# Mutating a nanobody against a Spo0E family protein

The target is an aspartyl-phosphate phosphatase Spo0E family protein from Brevibacillus laterosporus.

Target sequence: MTKKVAQGDYTNKSETDKVISSLSEIELLKAFEDIQQKLVELYRLEGSFVNPAVLQLSQQLDEYIVAIQKLKAAR

Starting nanobody, numbered sequentially rather than by an antibody scheme: EVQLVESGGGLVQAGGSLGLSCSASGLPFNFIERGWYRQAPGKQREFVARIIGDVITDYADTVKGRFTISRDNAKNTVYLQMNSLKPEDTAVYYCSSAITISYGYWGQGTLVTVSS

Here is the predicted structure of the unmutated complex.
Amino acid sequence: MTKKVAQGDYTNKSETDKVISSLSEIELLKAFEDIQQKLVELYRLEGSFVNPAVLQLSQQLDEYIVAIQKLKAAR
Amino acid sequence: EVQLVESGGGLVQAGGSLGLSCSASGLPFNFIERGWYRQAPGKQREFVARIIGDVITDYADTVKGRFTISRDNAKNTVYLQMNSLKPEDTAVYYCSSAITISYGYWGQGTLVTVSS
Repeated sequence: MTKKVAQGDYTNKSETDKVISSLSEIELLKAFEDIQQKLVELYRLEGSFVNPAVLQLSQQLDEYIVAIQKLKAAR
Repeated sequence: EVQLVESGGGLVQAGGSLGLSCSASGLPFNFIERGWYRQAPGKQREFVARIIGDVITDYADTVKGRFTISRDNAKNTVYLQMNSLKPEDTAVYYCSSAITISYGYWGQGTLVTVSS
């Protein structure tokens, strides 16, 4: 993994997994919030949750949720 | 686990007003979308109102101008102010909230009865 993705709209699943595995819980929550804000702004521009770019960003967020839940369960 | 709890339902006369609220607990995530749906006896659940982010609102045509959705992020609560109520507004009202398109949640519903 050569780069950390702070606000990646277009990060594929493999790169998302690599970024997630390198982050602490606090960093994951911050990245999640940043990506959520970008999702809302993309919705504002596109006007639909069925837009492929909006859907892709939402799917990226899903992986962050799974990772955060795993960290909380492991405590 | 996420819990959404609606309150504010009850019996009200036609032309009256009623405010619903929905509190959320159980997750550290903000919601990108919060909304209200309703289901009258024998009918499908239908969209009433939603708020996306903090400012983007959308309403069913049947409630525009009469209903207002808002949210208070500090209280993790979404509201539905219902004015000029009609008997046709009688339904169980459900709160919905979504963290992402795939991670959405429903409350148990609160009954609103509008008598003529």

All structures and effects on binding described here are computed, not measured.

## 1. Asn30→Ser + Ile99→Pro + Thr100→Ile + Ile101→Leu

The starting nanobody is the first parent. Its Asn30 and Ile99 make backbone hydrogen bonds to target Gln36, Thr100 bonds to target Asp62, and Ile101 rests against target Phe49, Leu55 and Ser58.

The mutant comes out far behind in the prediction, with no reliable placement on the target. Proline may distort the CDR3 backbone, and isoleucine lacks threonine's hydrogen-bonding hydroxyl.

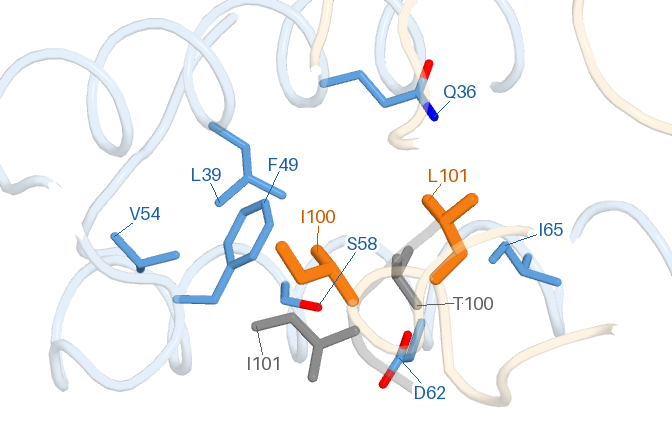
Ile101→Leu and Thr100→Ile overlaid on the parent's pose near target Phe49 and Asp62, with old side chains gray, new ones orange and target residues blue. In every panel, a dashed line is a polar contact in that particular model; the text goes by what most predictions agree on, which may be fewer bonds.

## 2. Ile52→Glu + Ile101→Asn + Ser102→Asp + Tyr103→His

Binder Ile52 and Ile101 touch target Tyr43 and Phe49, respectively, while binder Ser102 and Tyr103 meet target Asp62. These mutations are predicted to impair binding severely, and the pose is uncertain. Likely costs are lost hydrophobic packing and repulsion between the new aspartate and target Asp62.

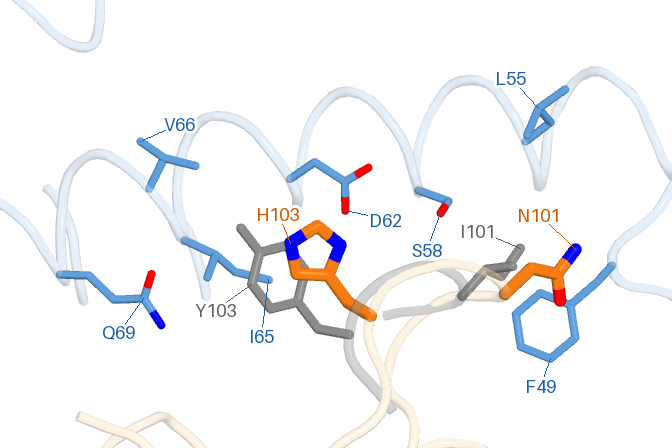
Tyr103→His and Ile101→Asn near target Phe49, Asp62 and Ile65.

## 3. Phe29→Ile + Ile52→Thr + Ile56→Leu

Binder Phe29 covers target Phe32, Ile65 and Ile68, and the CDR2 isoleucines lie against target Tyr43 and Arg44. A much weaker binder is expected. No dependable pose emerges, but the smaller residues at 29 and 52 may cover these surfaces poorly.

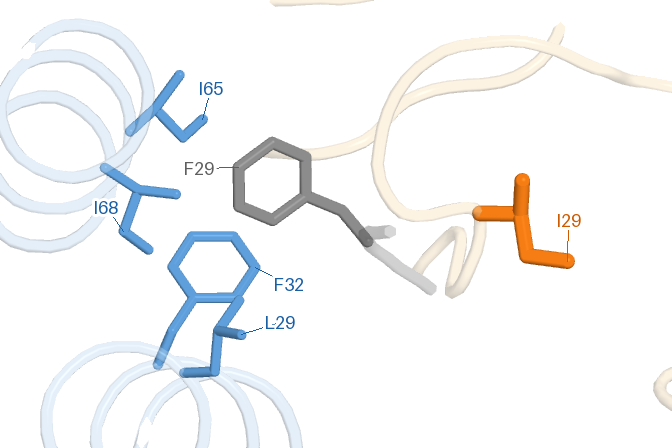
Phe29→Ile overlaid on the parent's pose beside target Phe32, Ile65 and Ile68.

## 4. Pro28→Arg + Ile32→Gly + Gly53→Arg

Binder Pro28 touches target Lys72, Ile32 sits among target Gln36, Leu39, Val40 and Phe49, and Gly53 grazes target Val40. The mutant falls far behind in the prediction and cannot be placed reliably. Glycine probably sacrifices packing, while arginine at 28 could repel the lysine.

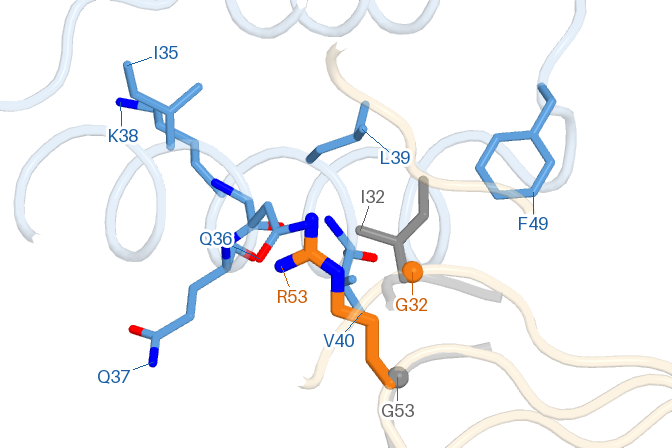
Ile32→Gly and Gly53→Arg overlaid on the parent's pose near target Gln36, Leu39 and Val40.

## 5. Asn30→Tyr + Ile32→Asn + Ser102→Tyr

Binder Asn30 and Ile32 both contact target Gln36, and Ser102 hydrogen-bonds to target Asp62. Predicted binding is greatly impaired, leaving the new contacts unresolved. Asparagine may suit the largely nonpolar surroundings of binder position 32 poorly, and the tyrosines may crowd their sites.

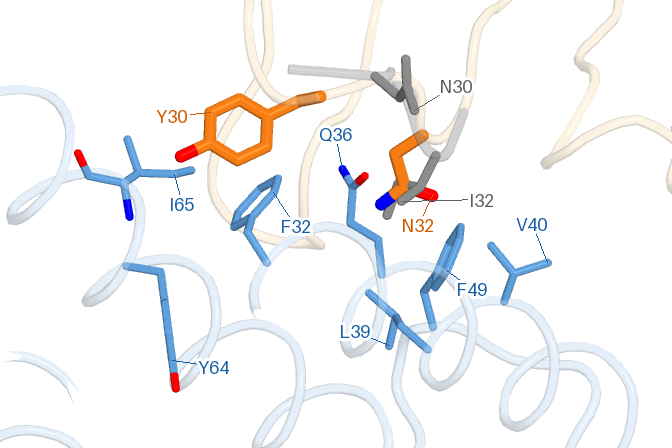
Ile32→Asn and Asn30→Tyr overlaid on the parent's pose near target Gln36, Val40 and Phe49.

## 6. Asn30→Arg + Gly53→Leu + Ser102→Asn

Binder Asn30 and Ser102 bond to target Gln36 and Asp62, respectively, while binder Gly53 just reaches target Val40. This mutant is expected to be a far weaker binder. Its pose is unsettled, though every replacement is larger, so crowding is plausible.

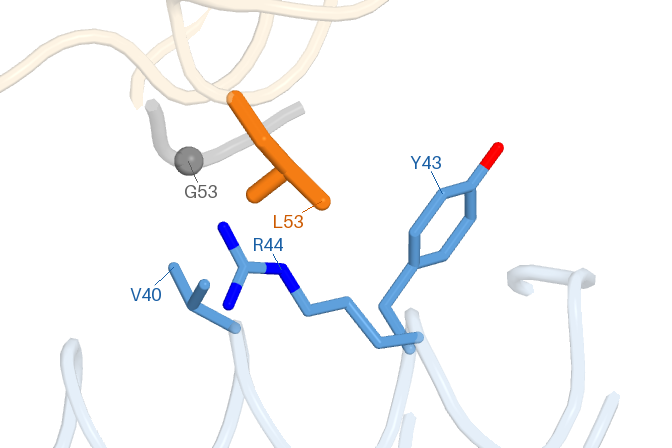
Gly53→Leu near target Val40, Tyr43 and Arg44.

## 7. Phe29→Leu + Ile52→Leu + Ser102→Ala + Tyr103→Phe

Binder Phe29 and Tyr103 share target Ile65, Ile52 meets target Tyr43, and Ser102 bonds to target Asp62. The mutant comes out behind in the prediction, by less than the earlier ones, and has no trustworthy pose. These conservative mutations may preserve more of the fit, although alanine cannot supply a side-chain hydrogen bond.

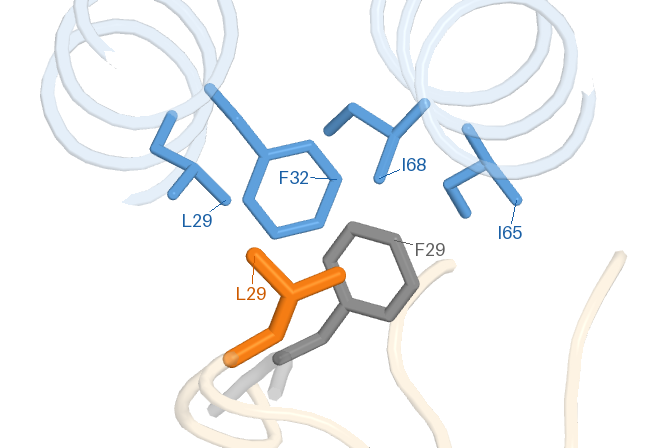
Phe29→Leu beside target Phe32, Ile65 and Ile68.

## 8. Ile32→Phe + Thr100→Asp + Ser102→Thr + Tyr103→His

Binder Ile32 lies against target Leu39 and its neighbours, and the other three residues contact target Asp62. The combination is predicted to impair binding greatly. The geometry is uncertain, but an acid beside that aspartate and a bulky ring at binder position 32 are both suspects.

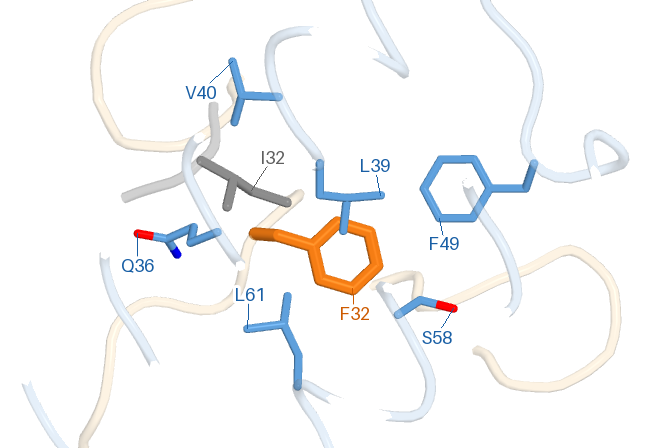
Ile32→Phe among target Gln36, Leu39, Val40 and Phe49.

## 9. Asn30→Ser + Asp58→Asn + Tyr103→Ile

Binder Asn30 has a backbone bond to target Gln36, Asp58 has no stable partner, and Tyr103 leans on target Asp62 and Ile65. The mutant comes out ahead in the prediction and becomes the parent.

Binder Ser30 keeps the backbone bond, Asn58 gains a hydrogen bond to target Tyr43, and Ile103 makes only glancing contact. Binder Phe29 and Thr100 gain packing, though Thr100 loses its bond to target Asp62, and binder Ile32 and Ile101 lose some contact. The new bond to Tyr43 may help offset these losses, but its effect is not isolated.

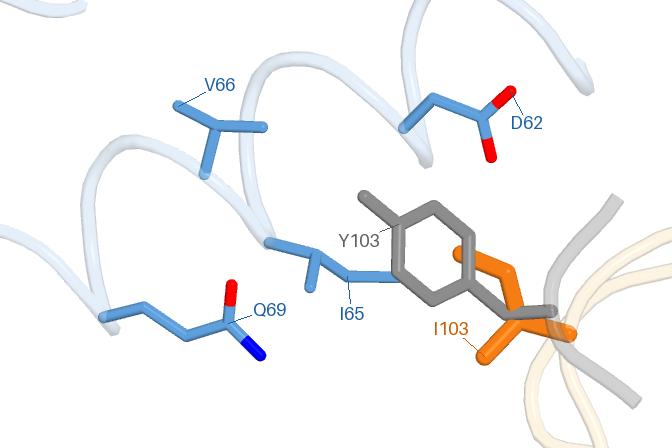
Tyr103→Ile beside target Asp62 and Ile65.

## 10. Ser30→Gly + Ile32→Val + Thr100→Ala + Ile101→Val

Binder Ser30 and Ile32 meet target Gln36, Thr100 touches target Phe32 and Leu61, and Ile101 contacts target Phe49, Val54 and Ser58. Much weaker binding is expected, with no clear pose. Every side chain shrinks, which probably leaves gaps.

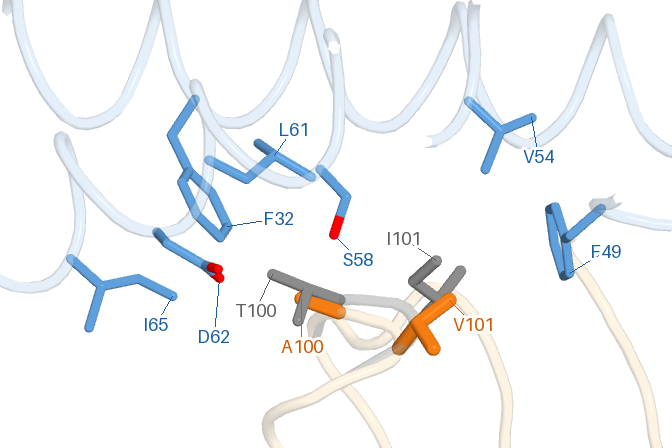
Ile101→Val and Thr100→Ala overlaid on the parent's pose near target Phe49, Ser58 and Leu61.

## 11. Phe31→Ile + Ile32→Leu + Ile103→Tyr

Binder Phe31 skims target Gln36, Ile32 rests on target Gln36 and Val40, and Ile103 brushes target Asp62 and Ile65. The mutations are predicted to improve binding and are carried forward.

Binder Ile31 remains peripheral, while Leu32 trades target Val40 for Leu39 and Phe49. The restored Tyr103 packs against target Ile65 and bonds to target Gln69. Binder Ser30 and Thr100 also gain bonds to target Glu33 and Asp62, respectively. Tyrosine's return suggests that isoleucine did not drive the gain in mutant 9.

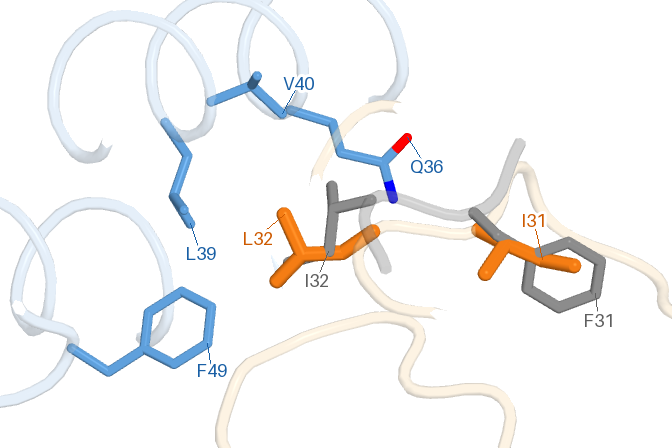
Ile32→Leu and Phe31→Ile near target Gln36, Leu39 and Phe49.

## 12. Ser30→Ala + Ile31→Arg + Arg50→Lys

Binder Ser30 bonds to target Glu33 and Gln36, whereas binder Ile31 and Arg50 hardly reach the target. The mutant lands far behind in the prediction, without a credible pose. Losing the serine hydroxyl may matter; the parent's contacts say little about the other mutations.

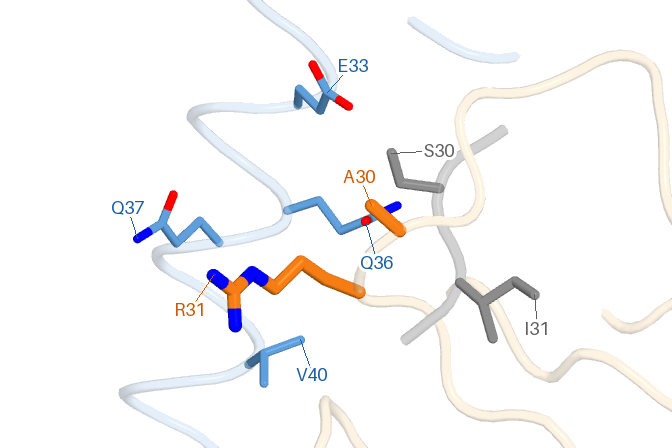
Ser30→Ala and Ile31→Arg near target Glu33 and Gln36.

## 13. Arg50→Met + Asn58→Ser + Tyr103→Asp

Binder Arg50 grazes target Tyr43 and Phe49, Asn58 bonds to that tyrosine, and Tyr103 engages target Ile65 and Gln69. A far weaker binder is expected, and its placement is uncertain. Serine may be too short to keep the bond, while aspartate replaces a ring with negative charge near target Asp62.

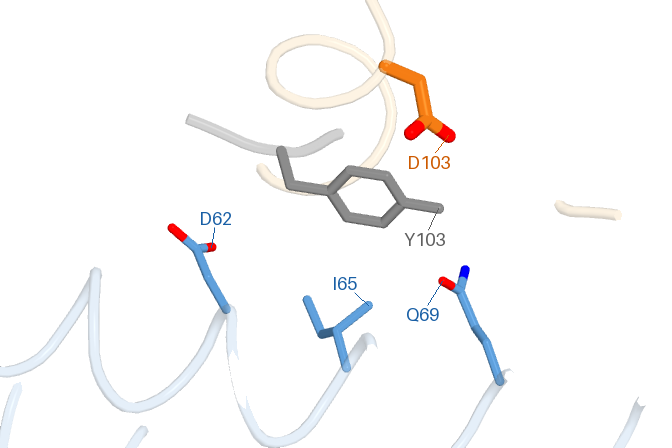
Tyr103→Asp overlaid on the parent's pose beside target Asp62, Ile65 and Gln69.

## 14. Pro28→Thr + Ile99→Leu + Thr100→Ser + Ile101→Leu

Binder Pro28 lightly touches target Leu29 and Lys72. In CDR3, Ile99 covers target Phe32 and Ile65, Thr100 meets target Leu61 and Asp62, and Ile101 contacts target Phe49, Val54, Leu55 and Ser58. This mutant is expected to be a stronger binder and becomes the parent.

Binder Thr28 now hydrogen-bonds to target Lys72, and CDR3 retains its bonds to target Gln36, Ser58 and Asp62. Binder Ser30 shifts a bond from target Glu33 to Gln36, Leu32 leaves target Phe49, and Tyr103 loses its bond to target Gln69. The gain may come from adding a polar contact while conserving CDR3 chemistry. Ser30 and Leu101 also appeared in mutant 1, which points to Pro99 or Ile100 as the trouble there.

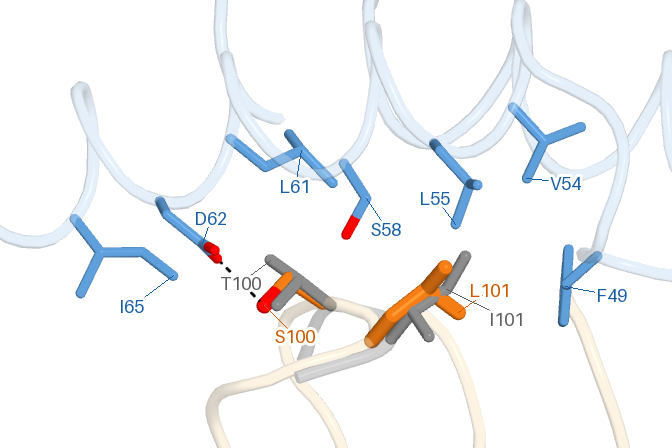
Ile101→Leu and Thr100→Ser near target Phe49, Ser58, Leu61 and Asp62.

## 15. Ser30→His + Glu33→Leu + Gly53→Ile

Binder Ser30 contacts target Glu33 and Gln36. The binder's own Glu33 skims target Phe49, and its Gly53 skims target Val40. The mutations are predicted to impair binding sharply, with no secure pose. As in mutant 6, bulk at binder positions 30 and 53 may be hard to accommodate.

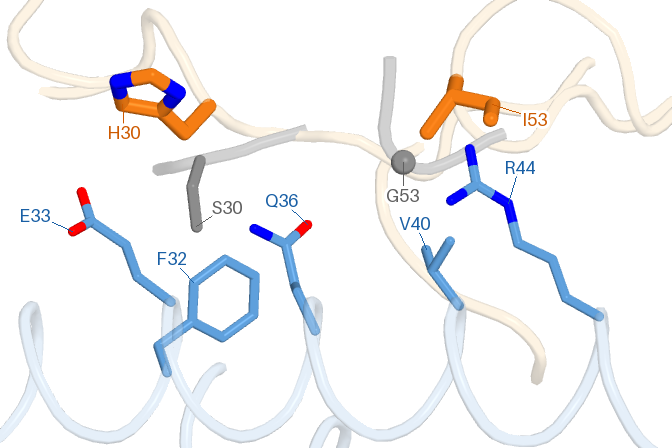
Ser30→His and Gly53→Ile near target Glu33, Gln36 and Val40.

## 16. Phe29→Pro + Ser30→Asn + Ser102→Phe

Binder Phe29 spans target Phe32, Ile65, Ile68 and Gln69, while the serines bond to target Gln36 and Asp62. The mutant comes out far behind in the prediction.

Binder Asn30 keeps serine's contacts, but Pro29 loses target Ile65 and Gln69. Binder Phe102 reaches target Leu55, while both it and Tyr103 lose target Asp62. The new packing apparently cannot make up for the missing ring at 29 and hydrogen bond at 102.

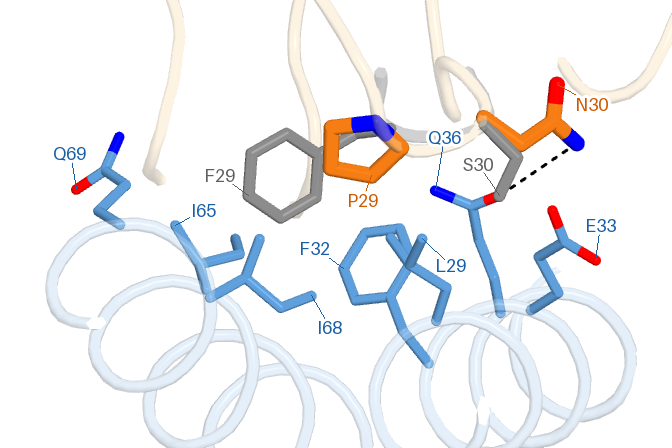
Phe29→Pro and Ser30→Asn near target Phe32, Gln36, Ile65 and Ile68.

## 17. Thr28→Lys + Leu32→Ile + Ser102→Asp + Tyr103→Phe

Binder Thr28 bonds to target Lys72, Leu32 touches target Gln36 and Leu39, and binder Ser102 and Tyr103 meet target Asp62. Binding is expected to be much weaker. The pose is unresolved, but Lys28 and Asp102 would each face a like charge on the target.

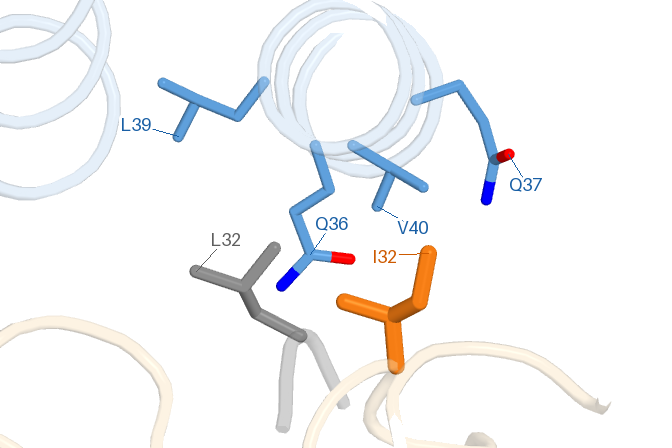
Leu32→Ile overlaid on the parent's pose beside target Gln36, Leu39 and Val40.

## 18. Ser30→Tyr + Leu99→Pro + Leu101→Met

Binder Ser30 and Leu99 make backbone bonds to target Gln36, and Leu101 makes one to target Ser58. The prediction puts this mutant far behind, with no dependable contacts. Proline lacks an amide hydrogen and restricts the backbone, so it may disrupt CDR3, as suspected in mutant 1.

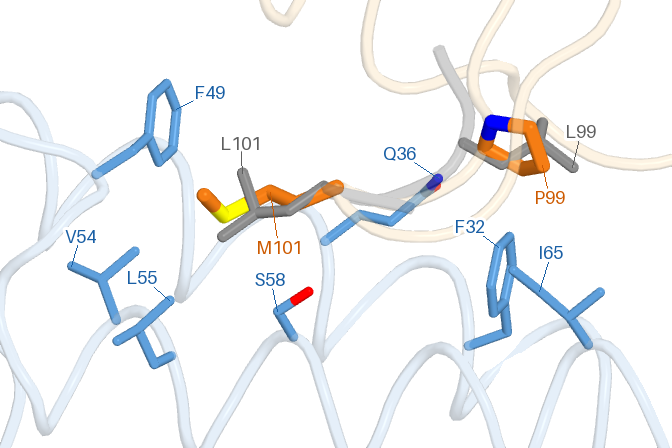
Leu101→Met and Leu99→Pro near target Gln36, Phe49 and Ser58.

## 19. Leu99→Thr + Ser100→Thr + Ser102→Asn

Binder Leu99 packs against target Ile65, and both serines bond to target Asp62. The mutations are predicted to impair binding heavily, and placement is unreliable. Earlier parents carried Thr100, so reduced packing at 99 or the larger amide at 102 is the likelier cause.

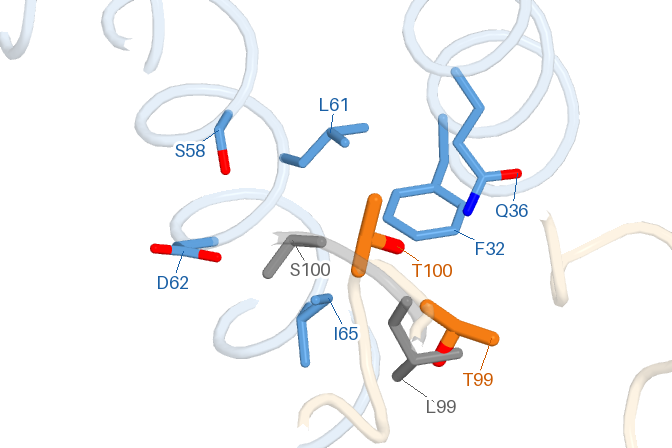
Ser100→Thr and Leu99→Thr overlaid on the parent's pose near target Leu61, Asp62 and Ile65.

## What the target wants

Mutant 14 is the best design overall. It comes out far ahead of the start in the prediction, and its interface is modelled with moderate confidence. It carries Pro28→Thr + Asn30→Ser + Phe31→Ile + Ile32→Leu + Asp58→Asn + Ile99→Leu + Thr100→Ser + Ile101→Leu.

Final sequence: EVQLVESGGGLVQAGGSLGLSCSASGLTFSILERGWYRQAPGKQREFVARIIGDVITNYADTVKGRFTISRDNAKNTVYLQMNSLKPEDTAVYYCSSALSLSYGYWGQGTLVTVSS

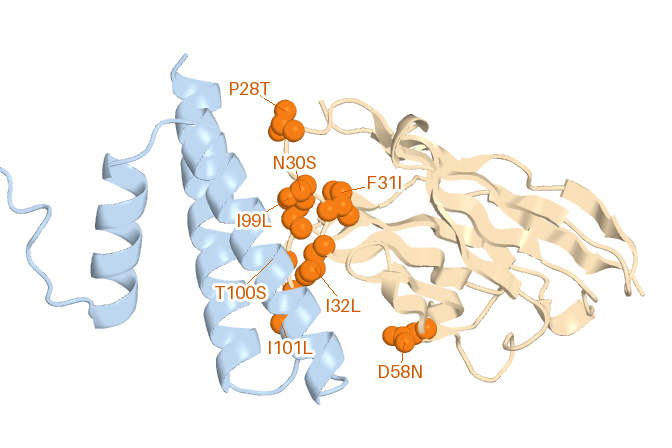
The final complex, with the target pale blue, the binder pale orange and side chains that differ from the start as orange spheres.

Because mutations always came in groups, preferences at single positions are inferences. The predictions favor aromatic residues at binder positions 29 and 103, around target Ile65. They favor leucines at 32, 99 and 101, against target Leu39, Ile65 and Phe49, respectively, and retaining isoleucines at 52 and 56 beside target Tyr43.

Around this packing, they favor compact hydrogen-bonding residues on the binder: Thr28 for target Lys72, Ser30 for target Gln36, Asn58 for target Tyr43, and serine or threonine at 100 with serine at 102 for target Asp62.

They disfavor acids facing target Asp62, positive charge facing target Lys72, proline at binder positions 29 and 99, bulk at 30, 53 and 102, and small or polar replacements for the hydrophobic anchors.